Substitutions in a nanobody against an ImmA/IrrE family metallo-endopeptidase

The target is an ImmA/IrrE family metallo-endopeptidase from Corynebacterium.

Target sequence: MTNDDLHQLADQLGVTITTHDRGPKGWYHHHTRTISLRSDLRAANYRCTLAHELGHALAGDVPTGIAHFDQRAERAADMTAANMLISHAEYAAAEALYGAHPGAIARELGVTTHILAVWRDTYERQRT

Starting nanobody, numbered sequentially along the chain: QVQLVESGGGLVQAGGSLRLSCAASGSDSPFPIMGWYRQAPGKQRELVAAINLMGSTNYADSVKGRFTISRGNAKNTVYLQMNSLSVEDTAVYYCAATRLFDPDVLLPESDIAYWGQGTQVTVSS

Computed backbone of the complex, before any changes:
Amino acid sequence: MTNDDLHQLADQLGVTITTHDRGPKGWYHHHTRTISLRSDLRAANYRCTLAHELGHALAGDVPTGIAHFDQRAERAADMTAANMLISHAEYAAAEALYGAHPGAIARELGVTTHILAVWRDTYERQRT
Amino acid sequence: QVQLVESGGGLVQAGGSLRLSCAASGSDSPFPIMGWYRQAPGKQRELVAAINLMGSTNYADSVKGRFTISRGNAKNTVYLQMNSLSVEDTAVYYCAATRLFDPDVLLPESDIAYWGQGTQVTVSS
């Protein structure tokens, strides 16, 4: 999905996107249906952070304050972001061009190496 | 409590049309993918059509060009317009919804969080 596709998904969910200058890359507040993105995010970091926060919006996540549950919610948001941003066809084409080199594949797909790693782990588990 | 309620099933002659509806209640967020499965007597349940929040669709080969899935204004309502019906379309049709998003609109049974009770479609020759 492109940045325009991600913004369209936010509109379909009734989610407002805003910015902040300092602190974490992004956050989602469910009671106001608001995503905030740090203003210094570049192309791949912007896409991956926005997709991650949309993962929280799709799940209706609210922080519990309990580390175990909040960490599971963060992993689920990462898995959702990976599925939004990487198709099997796109990954296969990038791997054919660059081999199994995570940095080159992530650059080709326009994602962070973290999201690529999440996608590869999730995809292999679903296929087996 | 989430509930999916189907309507619009019935008896129709071959070559005819029906429109199925499914309304989801009890969720404060739209489902990422909603769709339709069907099960004919003595056969396995099969995907008919699915649609995601972006409006992308996935159809079984047997219904392409005859069936159209769409989303209502409420976003947790989906419709299945079934045209050019044949006796082989006779089945119970089930609404299905998942909490997982997929841009390719994959809706495997293992990902389905909620099912409707089903509505009978009978096509007579």

All structures and outcomes here are computed predictions, with nothing measured in a laboratory.

1. What does p.Phe101Leu/p.Asp104Thr, in the nanobody's CDR3 loop, do to the starting design? Prediction: the pair is strongly deleterious. Before the change, binder Phe101 rests against target Met1 and Met84, while binder Asp104 only grazes target Ser87. Afterwards, the nanobody cannot be placed reliably on the target. Flexible methionine side chains fit well around an aromatic ring, so losing the ring is a plausible cause, though this trial does not separate the two substitutions. The starting design remains the baseline, the best design so far and the one on which the next trial is built.

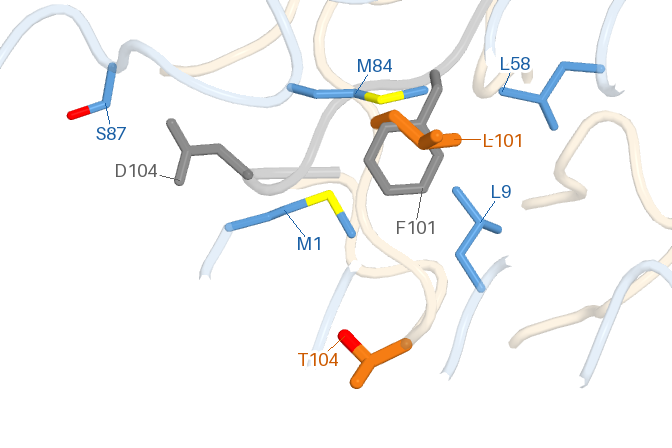
The p.Phe101Leu/p.Asp104Thr sites, with old side chains in gray, new ones in orange, and target Met1, Met84 and Ser87 in blue. Here and below, any dashes link polar atoms that lie close in one sampled model; the text goes by what most predictions agree on, which may be fewer bonds.

2. How does p.Asp28Ile/p.Ser29Leu fare in CDR1? Prediction: this variant is less likely to bind, by the model. Binder Asp28 has a hydrogen bond to target His30 and a backbone hydrogen bond with target Arg33, and binder Ser29 lightly brushes the same area. With two hydrophobic side chains in their place, no dependable binding arrangement emerges, perhaps because they suit this polar patch poorly. Neither is kept.

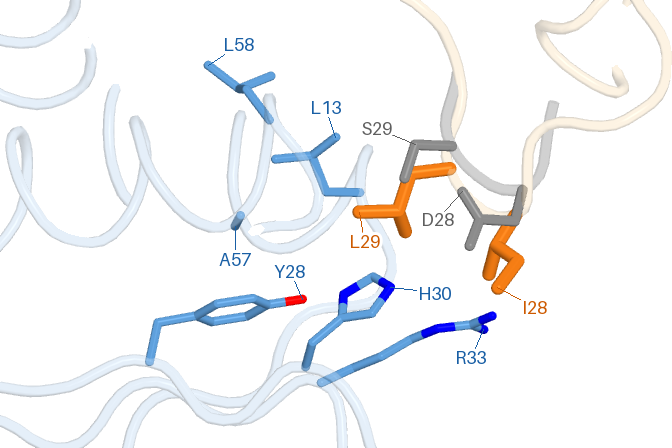
The p.Asp28Ile/p.Ser29Leu sites with target His30, Arg33, Ala57 and Leu58.

3. What happens with an aromatic ring in CDR1, through p.Asp28Phe? Prediction: the substitution is damaging. Phenylalanine has no side-chain group to replace the hydrogen bond with target His30, and no negative charge to complement target Arg33. Either loss could matter, but the modelled complex is too uncertain to show what the ring touches. The baseline keeps Asp28.

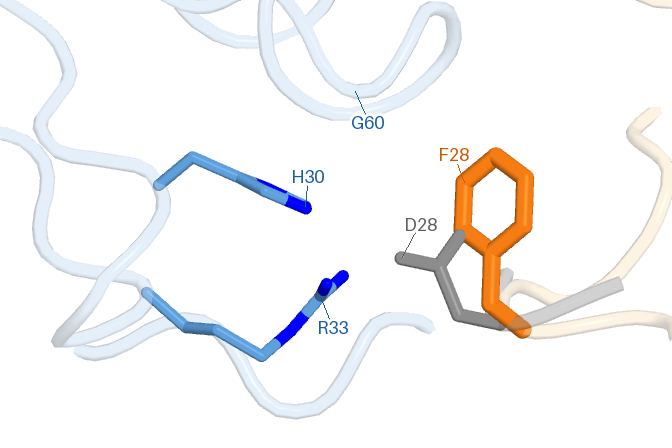
A close view of p.Asp28Phe with target His30, Arg33 and Gly60.

4. What does p.Asp28Ile do on its own? Prediction: it is deleterious, even with binder Ser29 left intact. The nanobody again has no well-defined position on the target. An aromatic and a branched aliphatic replacement now give the same result, which suggests that the surface around target His30 and Arg33 prefers a small, polar or acidic partner. The baseline is unchanged.

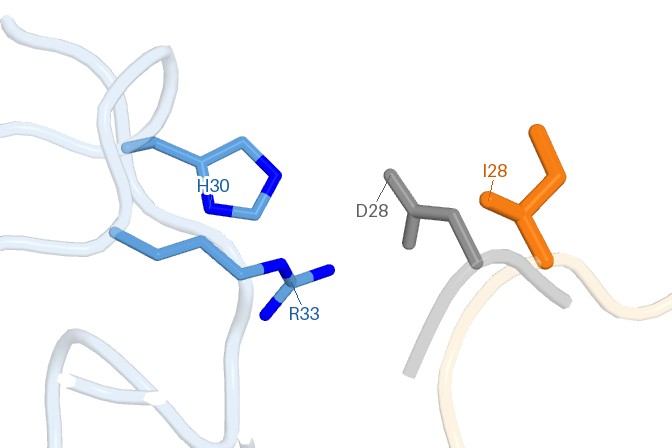
The p.Asp28Ile substitution beside target His30 and Arg33.

5. What follows from changing CDR1 and CDR3 together with p.Asp28Ser/p.Phe101Arg? Prediction: the model makes binding far less likely. Serine is polar but lacks the charge that aspartate presents to target His30 and Arg33. Arginine puts a positive charge where the binder's ring meets target Met1 and Met84. Either could contribute, and there is no trustworthy complex in which to inspect the new contacts. The pair is dropped.

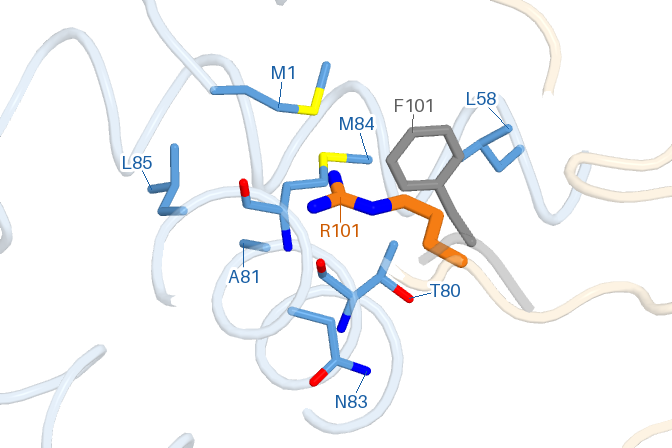
The p.Phe101Arg substitution, with the variant laid onto the earlier design's pose, among target Met1, Leu58, Asn83 and Met84.

6. How do the same positions respond to p.Asp28Phe/p.Phe101His? Prediction: the combination is severely damaging and leaves the nanobody's placement unresolved. The drop is larger than with p.Asp28Phe alone, which points to an added cost from binder His101. Histidine retains a ring, but a smaller and more polar one that probably matches target Met1 and Met84 less well. The starting design is still the baseline.

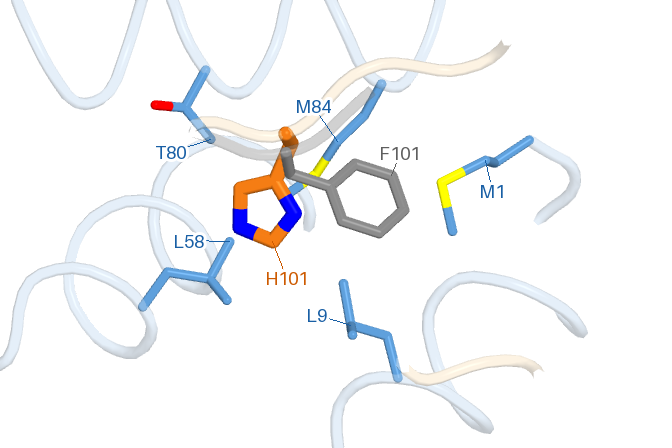
The p.Phe101His substitution, with the variant superimposed on the earlier design's pose, near target Met1, Leu9 and Met84.

7. What is the effect of p.Met54Lys in CDR2? Prediction: it is strongly deleterious. Binder Met54 lies against target Met1 and along the helix carrying Asp5, Gln8 and Leu9. Lysine could in principle pair with target Asp5, yet the variant yields no reliable complex. The likely lesson is that a nearby acid does not make up for putting a charge against the nonpolar Met1 and Leu9 of the target. Methionine stays.

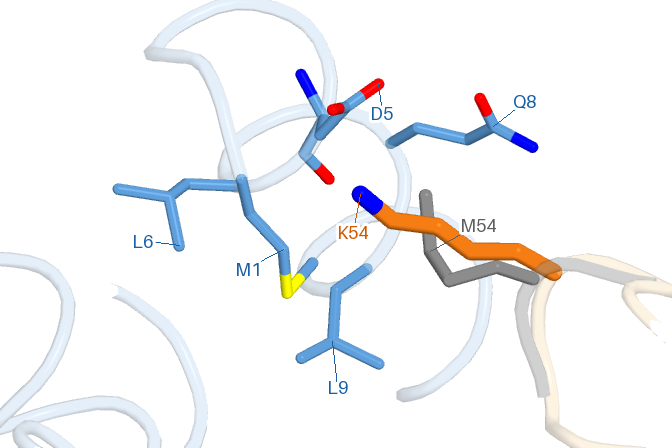
The p.Met54Lys variant laid onto the earlier design's pose, with target Met1, Asp5, Gln8 and Leu9.

8. What does p.Phe101Ser do as a single substitution? Prediction: the nanobody is much less likely to bind, by the model. A short hydroxyl-bearing side chain replaces the ring that touches target Met1 and Met84, and the binding geometry becomes uncertain. This trial isolates binder position 101 and supports the inference that it needs a large hydrophobic surface. The baseline retains Phe101.

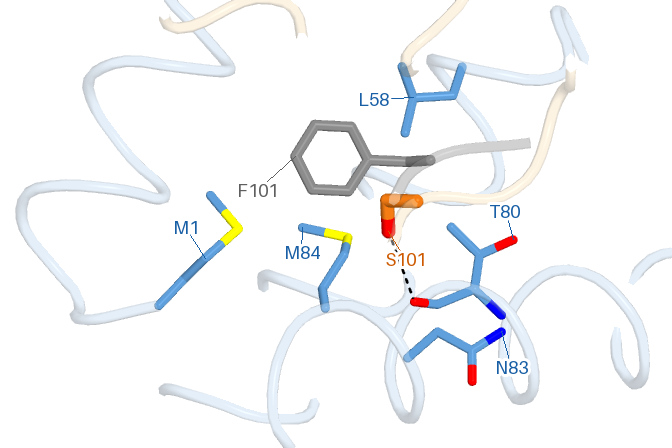
The p.Phe101Ser site with target Met1, Leu58, Thr80, Asn83 and Met84.

9. How does the design respond to p.Pro30Leu/p.Met54Ala, in CDR1 and CDR2? Prediction: the pair is highly damaging. Binder Pro30 sits against target Leu13, and leucine would relax the constraint that proline places on the loop. Alanine removes most of the binder side chain that reaches target Met1, Asp5, Gln8 and Leu9. The new contacts cannot be read with confidence, and the cost cannot be assigned to either substitution. Both are discarded.

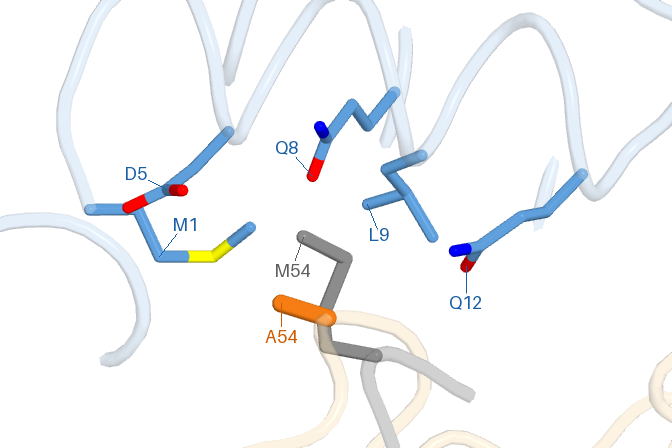
The p.Met54Ala site with target Met1, Asp5, Gln8, Leu9 and Gln12.

10. What comes of p.Pro103Thr in CDR3? Prediction: it is beneficial. Binder Pro103 contacts target Met1 and Met84, whereas Thr103 lies against target Asn83, Met84 and Ser87 and forms a backbone-to-backbone hydrogen bond with Asn83. Proline has no backbone NH, so supplying one may be what permits this bond. Next door, binder Asp104 gains contact with target Ser87 and hydrogen bonds to the backbone and side chain of target His88. The design improves even though binder Asp28 loses its bonds to target His30 and Arg33 in this structure. This variant becomes the baseline.

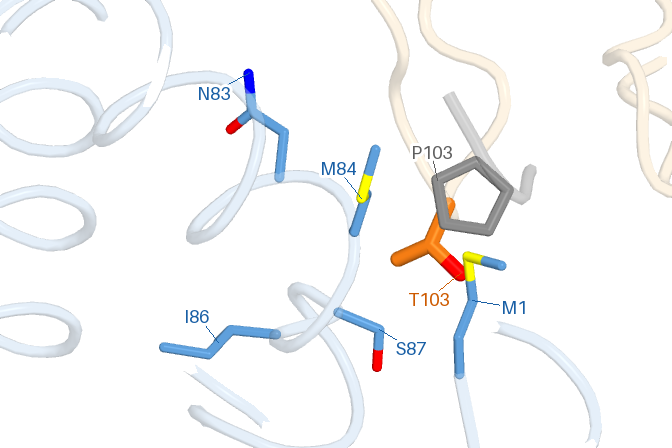
The p.Pro103Thr substitution with target Met1, Asn83, Met84 and Ser87.

11. What does p.Pro30Leu/p.Thr103Trp do to the new baseline? Prediction: it is strongly deleterious, with no clear placement of the nanobody. Tryptophan may be too bulky to let the binder's backbone approach target Asn83, and leucine may disturb the fit of CDR1 against target Leu13. Both variants containing binder Leu30 fare badly, but each carries another substitution, so its own effect is unknown. The baseline holds.

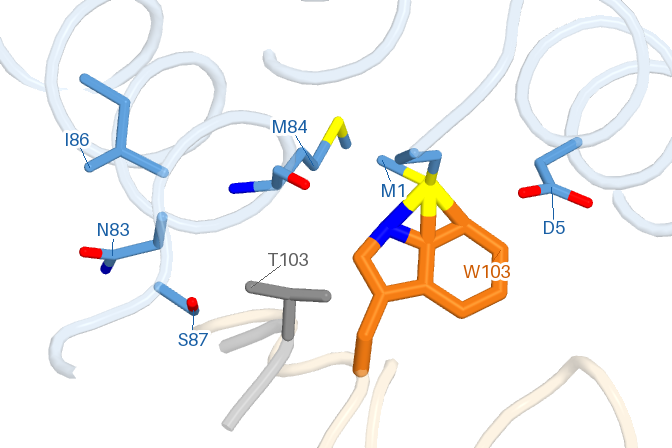
A close view of p.Thr103Trp with target Met1, Asn83, Met84 and Ser87.

12. How does p.Pro32Ala fare in CDR1? Prediction: the substitution is advantageous. Proline and alanine both touch target Leu58, so the contacts do not explain the gain. A smaller side chain or a freer backbone might let the loop settle more comfortably. Ala32 joins Thr103 in the baseline.

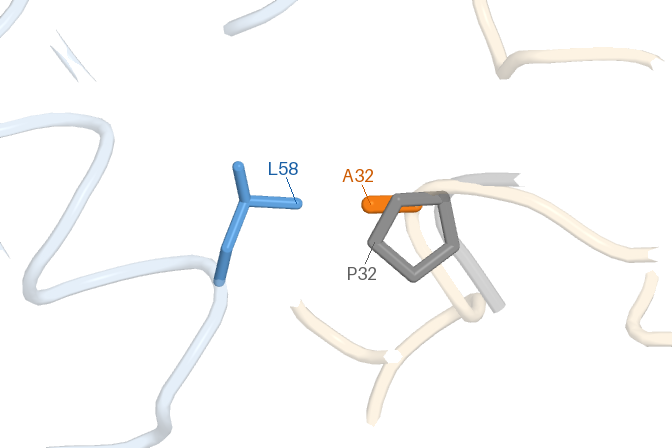
The p.Pro32Ala substitution beside target Leu58.

13. What is the result of p.Ser29Thr/p.Phe101His? Prediction: by the model, this variant is far less likely to bind. Binder Ser29, which in the current baseline hydrogen bonds to target Arg33, gives way to a threonine that leans on target Leu58. Binder Arg99 also gains contact with target Ala59. Binder His101 still meets target Met1 and Met84 but lacks the contact that Phe101 now has with target Leu9. Earlier results at position 101 make histidine the likelier cause, although it is not isolated here. The pair is set aside.

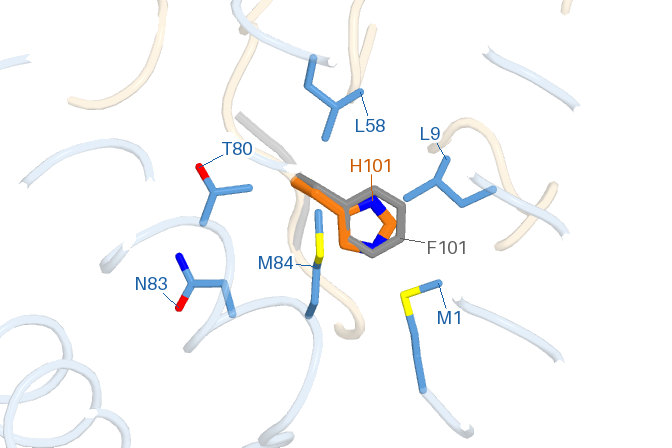
The p.Phe101His site with target Met1, Leu9, Leu58 and Met84.

14. What happens in CDR3 with p.Arg99Lys/p.Asp104Asn? Prediction: the pair is severely damaging. Binder position 99 only skims target Leu58 and Ala59 with either side chain. Binder Asn104, however, has no lasting contact, whereas Asp104 touches target Ser87 and hydrogen bonds to target His88. Binder Thr103 also loses its backbone bond to target Asn83 and its contact with Ser87, while binder Leu53 trades a backbone hydrogen bond with target Gln12 for contact with Leu13. The pattern suggests that the carboxylate at 104 anchors this stretch of CDR3, though a lysine effect cannot be excluded. Neither substitution is carried forward.

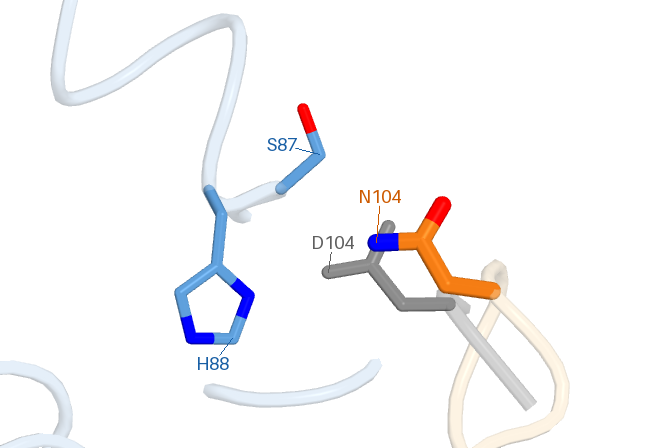
The p.Asp104Asn substitution with target Ser87 and His88.

15. What does p.Ser29Thr/p.Thr103Val do? Prediction: the nanobody is more likely to bind, by the model. As in trial 13, binder position 29 exchanges a hydrogen bond to target Arg33 for contact with target Leu58, and binder Arg99 reaches target Ala59. Binder Val103 preserves the backbone bond to target Asn83 and the contacts with Met84 and Ser87, so threonine's hydroxyl appears dispensable there. Extra nonpolar surface at either position could account for the gain. Both substitutions enter the baseline.

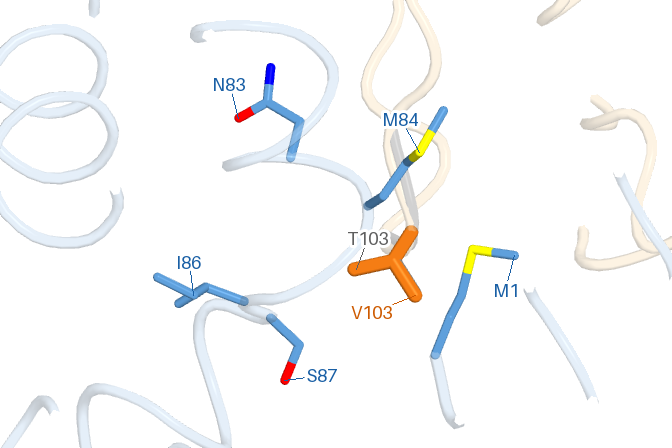
The p.Thr103Val site with target Asn83, Met84, Ile86 and Ser87.

16. How does the baseline respond to p.Thr29Ala? Prediction: the substitution is deleterious. Binder Thr29 rests on target Leu58, but alanine makes no consistent contact. Binder Asp28, whose hydrogen bonds to target His30 and Arg33 are present again in the baseline, loses them. Lys75 in the binder's framework also loses its bond to the backbone of target Gln12. Alanine may be too small to support the local loop shape, and Thr29 stays.

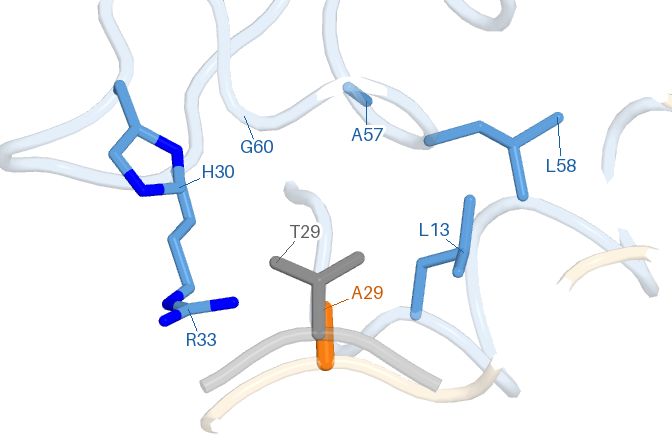
The p.Thr29Ala substitution among target His30, Arg33, Ala57 and Leu58.

17. What is the effect of p.Ala32Ile/p.Leu106Tyr, in CDR1 and CDR3? Prediction: it is highly damaging. Binder Ile32 still touches target Leu58, but binder Thr29 no longer does, and the hydrogen bonds from binder Asp28 to target His30 and binder Lys75 to target Gln12 disappear. Binder Leu106 has only glancing contact with target His88 and Gln126, and Tyr106 has no stable partner. A new backbone hydrogen bond between binder Phe101 and target Asn83 does not compensate. Isoleucine may crowd CDR1, although tyrosine could share the cost. The baseline stands.

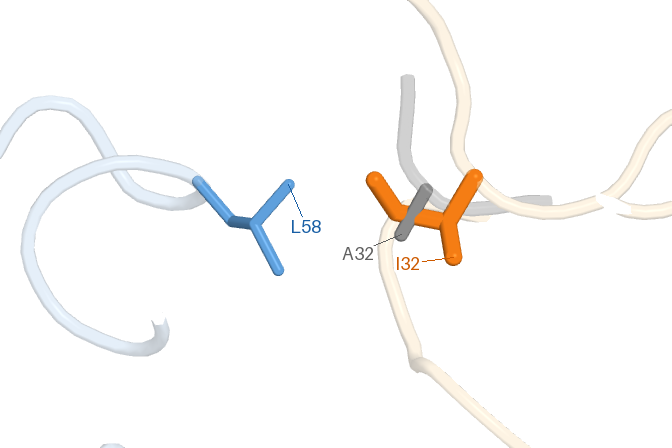
A close view of p.Ala32Ile with target Leu58.

18. What does p.Thr29Leu do? Prediction: it is about neutral. Leucine gives up threonine's contact with target Leu58 and merely brushes target Arg33. Binder Asp28 loses its backbone hydrogen bond and salt bridge with that arginine, and binder Lys75 loses its bond to target Gln12. These losses resemble those with alanine, so the contacts do not explain why leucine is tolerated. With no clear gain, the baseline keeps Thr29.

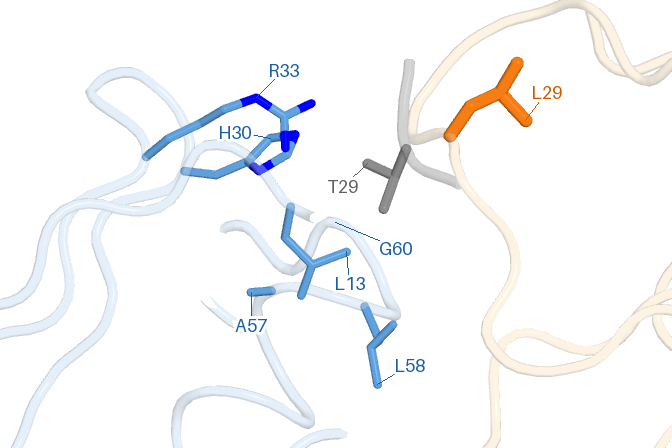
The p.Thr29Leu substitution among target His30, Arg33, Ala57 and Leu58.

The best design overall comes from trial 15 and differs from the start by p.Ser29Thr/p.Pro32Ala/p.Pro103Val. It is predicted to be far more likely to bind than the starting nanobody, and its interface is modelled with confidence.

Final sequence: QVQLVESGGGLVQAGGSLRLSCAASGSDTPFAIMGWYRQAPGKQRELVAAINLMGSTNYADSVKGRFTISRGNAKNTVYLQMNSLSVEDTAVYYCAATRLFDVDVLLPESDIAYWGQGTQVTVSS

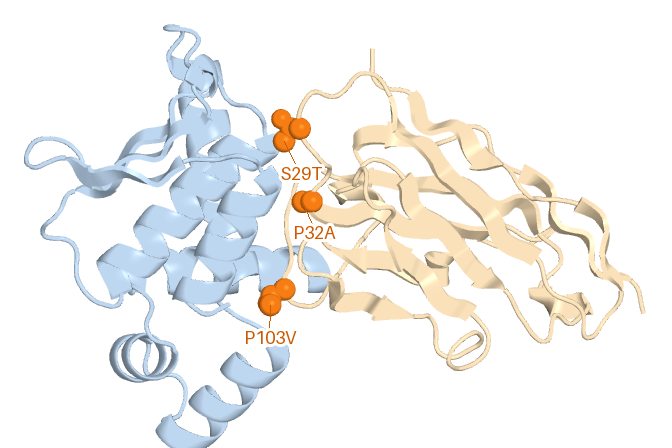
The whole final complex, with the target in pale blue, the binder in pale orange, and side chains that differ from the start as orange spheres.

For this target, the predictions favor a hydrophobic center with acidic residues on either side. At the center, binder Phe101 presents a large nonpolar ring to target Met1, Leu9 and Met84, and binder Met54 lays a long, uncharged side chain along target Met1, Asp5, Gln8 and Leu9. On one side, binder Asp28 hydrogen bonds to target His30 and forms a salt bridge with Arg33. On the other, binder Asp104 hydrogen bonds to target His88, though its importance is inferred from contacts and paired substitutions.

Around these anchors, the model prefers compact residues. Valine or threonine at binder position 103 allows a backbone hydrogen bond to target Asn83, and alanine at binder position 32 suits target Leu58. Threonine at binder position 29 touches the same leucine, with leucine about as good there and alanine poorer. The clearest things to avoid in the binder are a small polar residue at 101, lysine at 54 and hydrophobic replacements at 28. On the weaker evidence of paired substitutions, the predictions also argue against other replacements of Phe101, removing Pro30 or the charge at 104, and adding bulk at 32 or 103.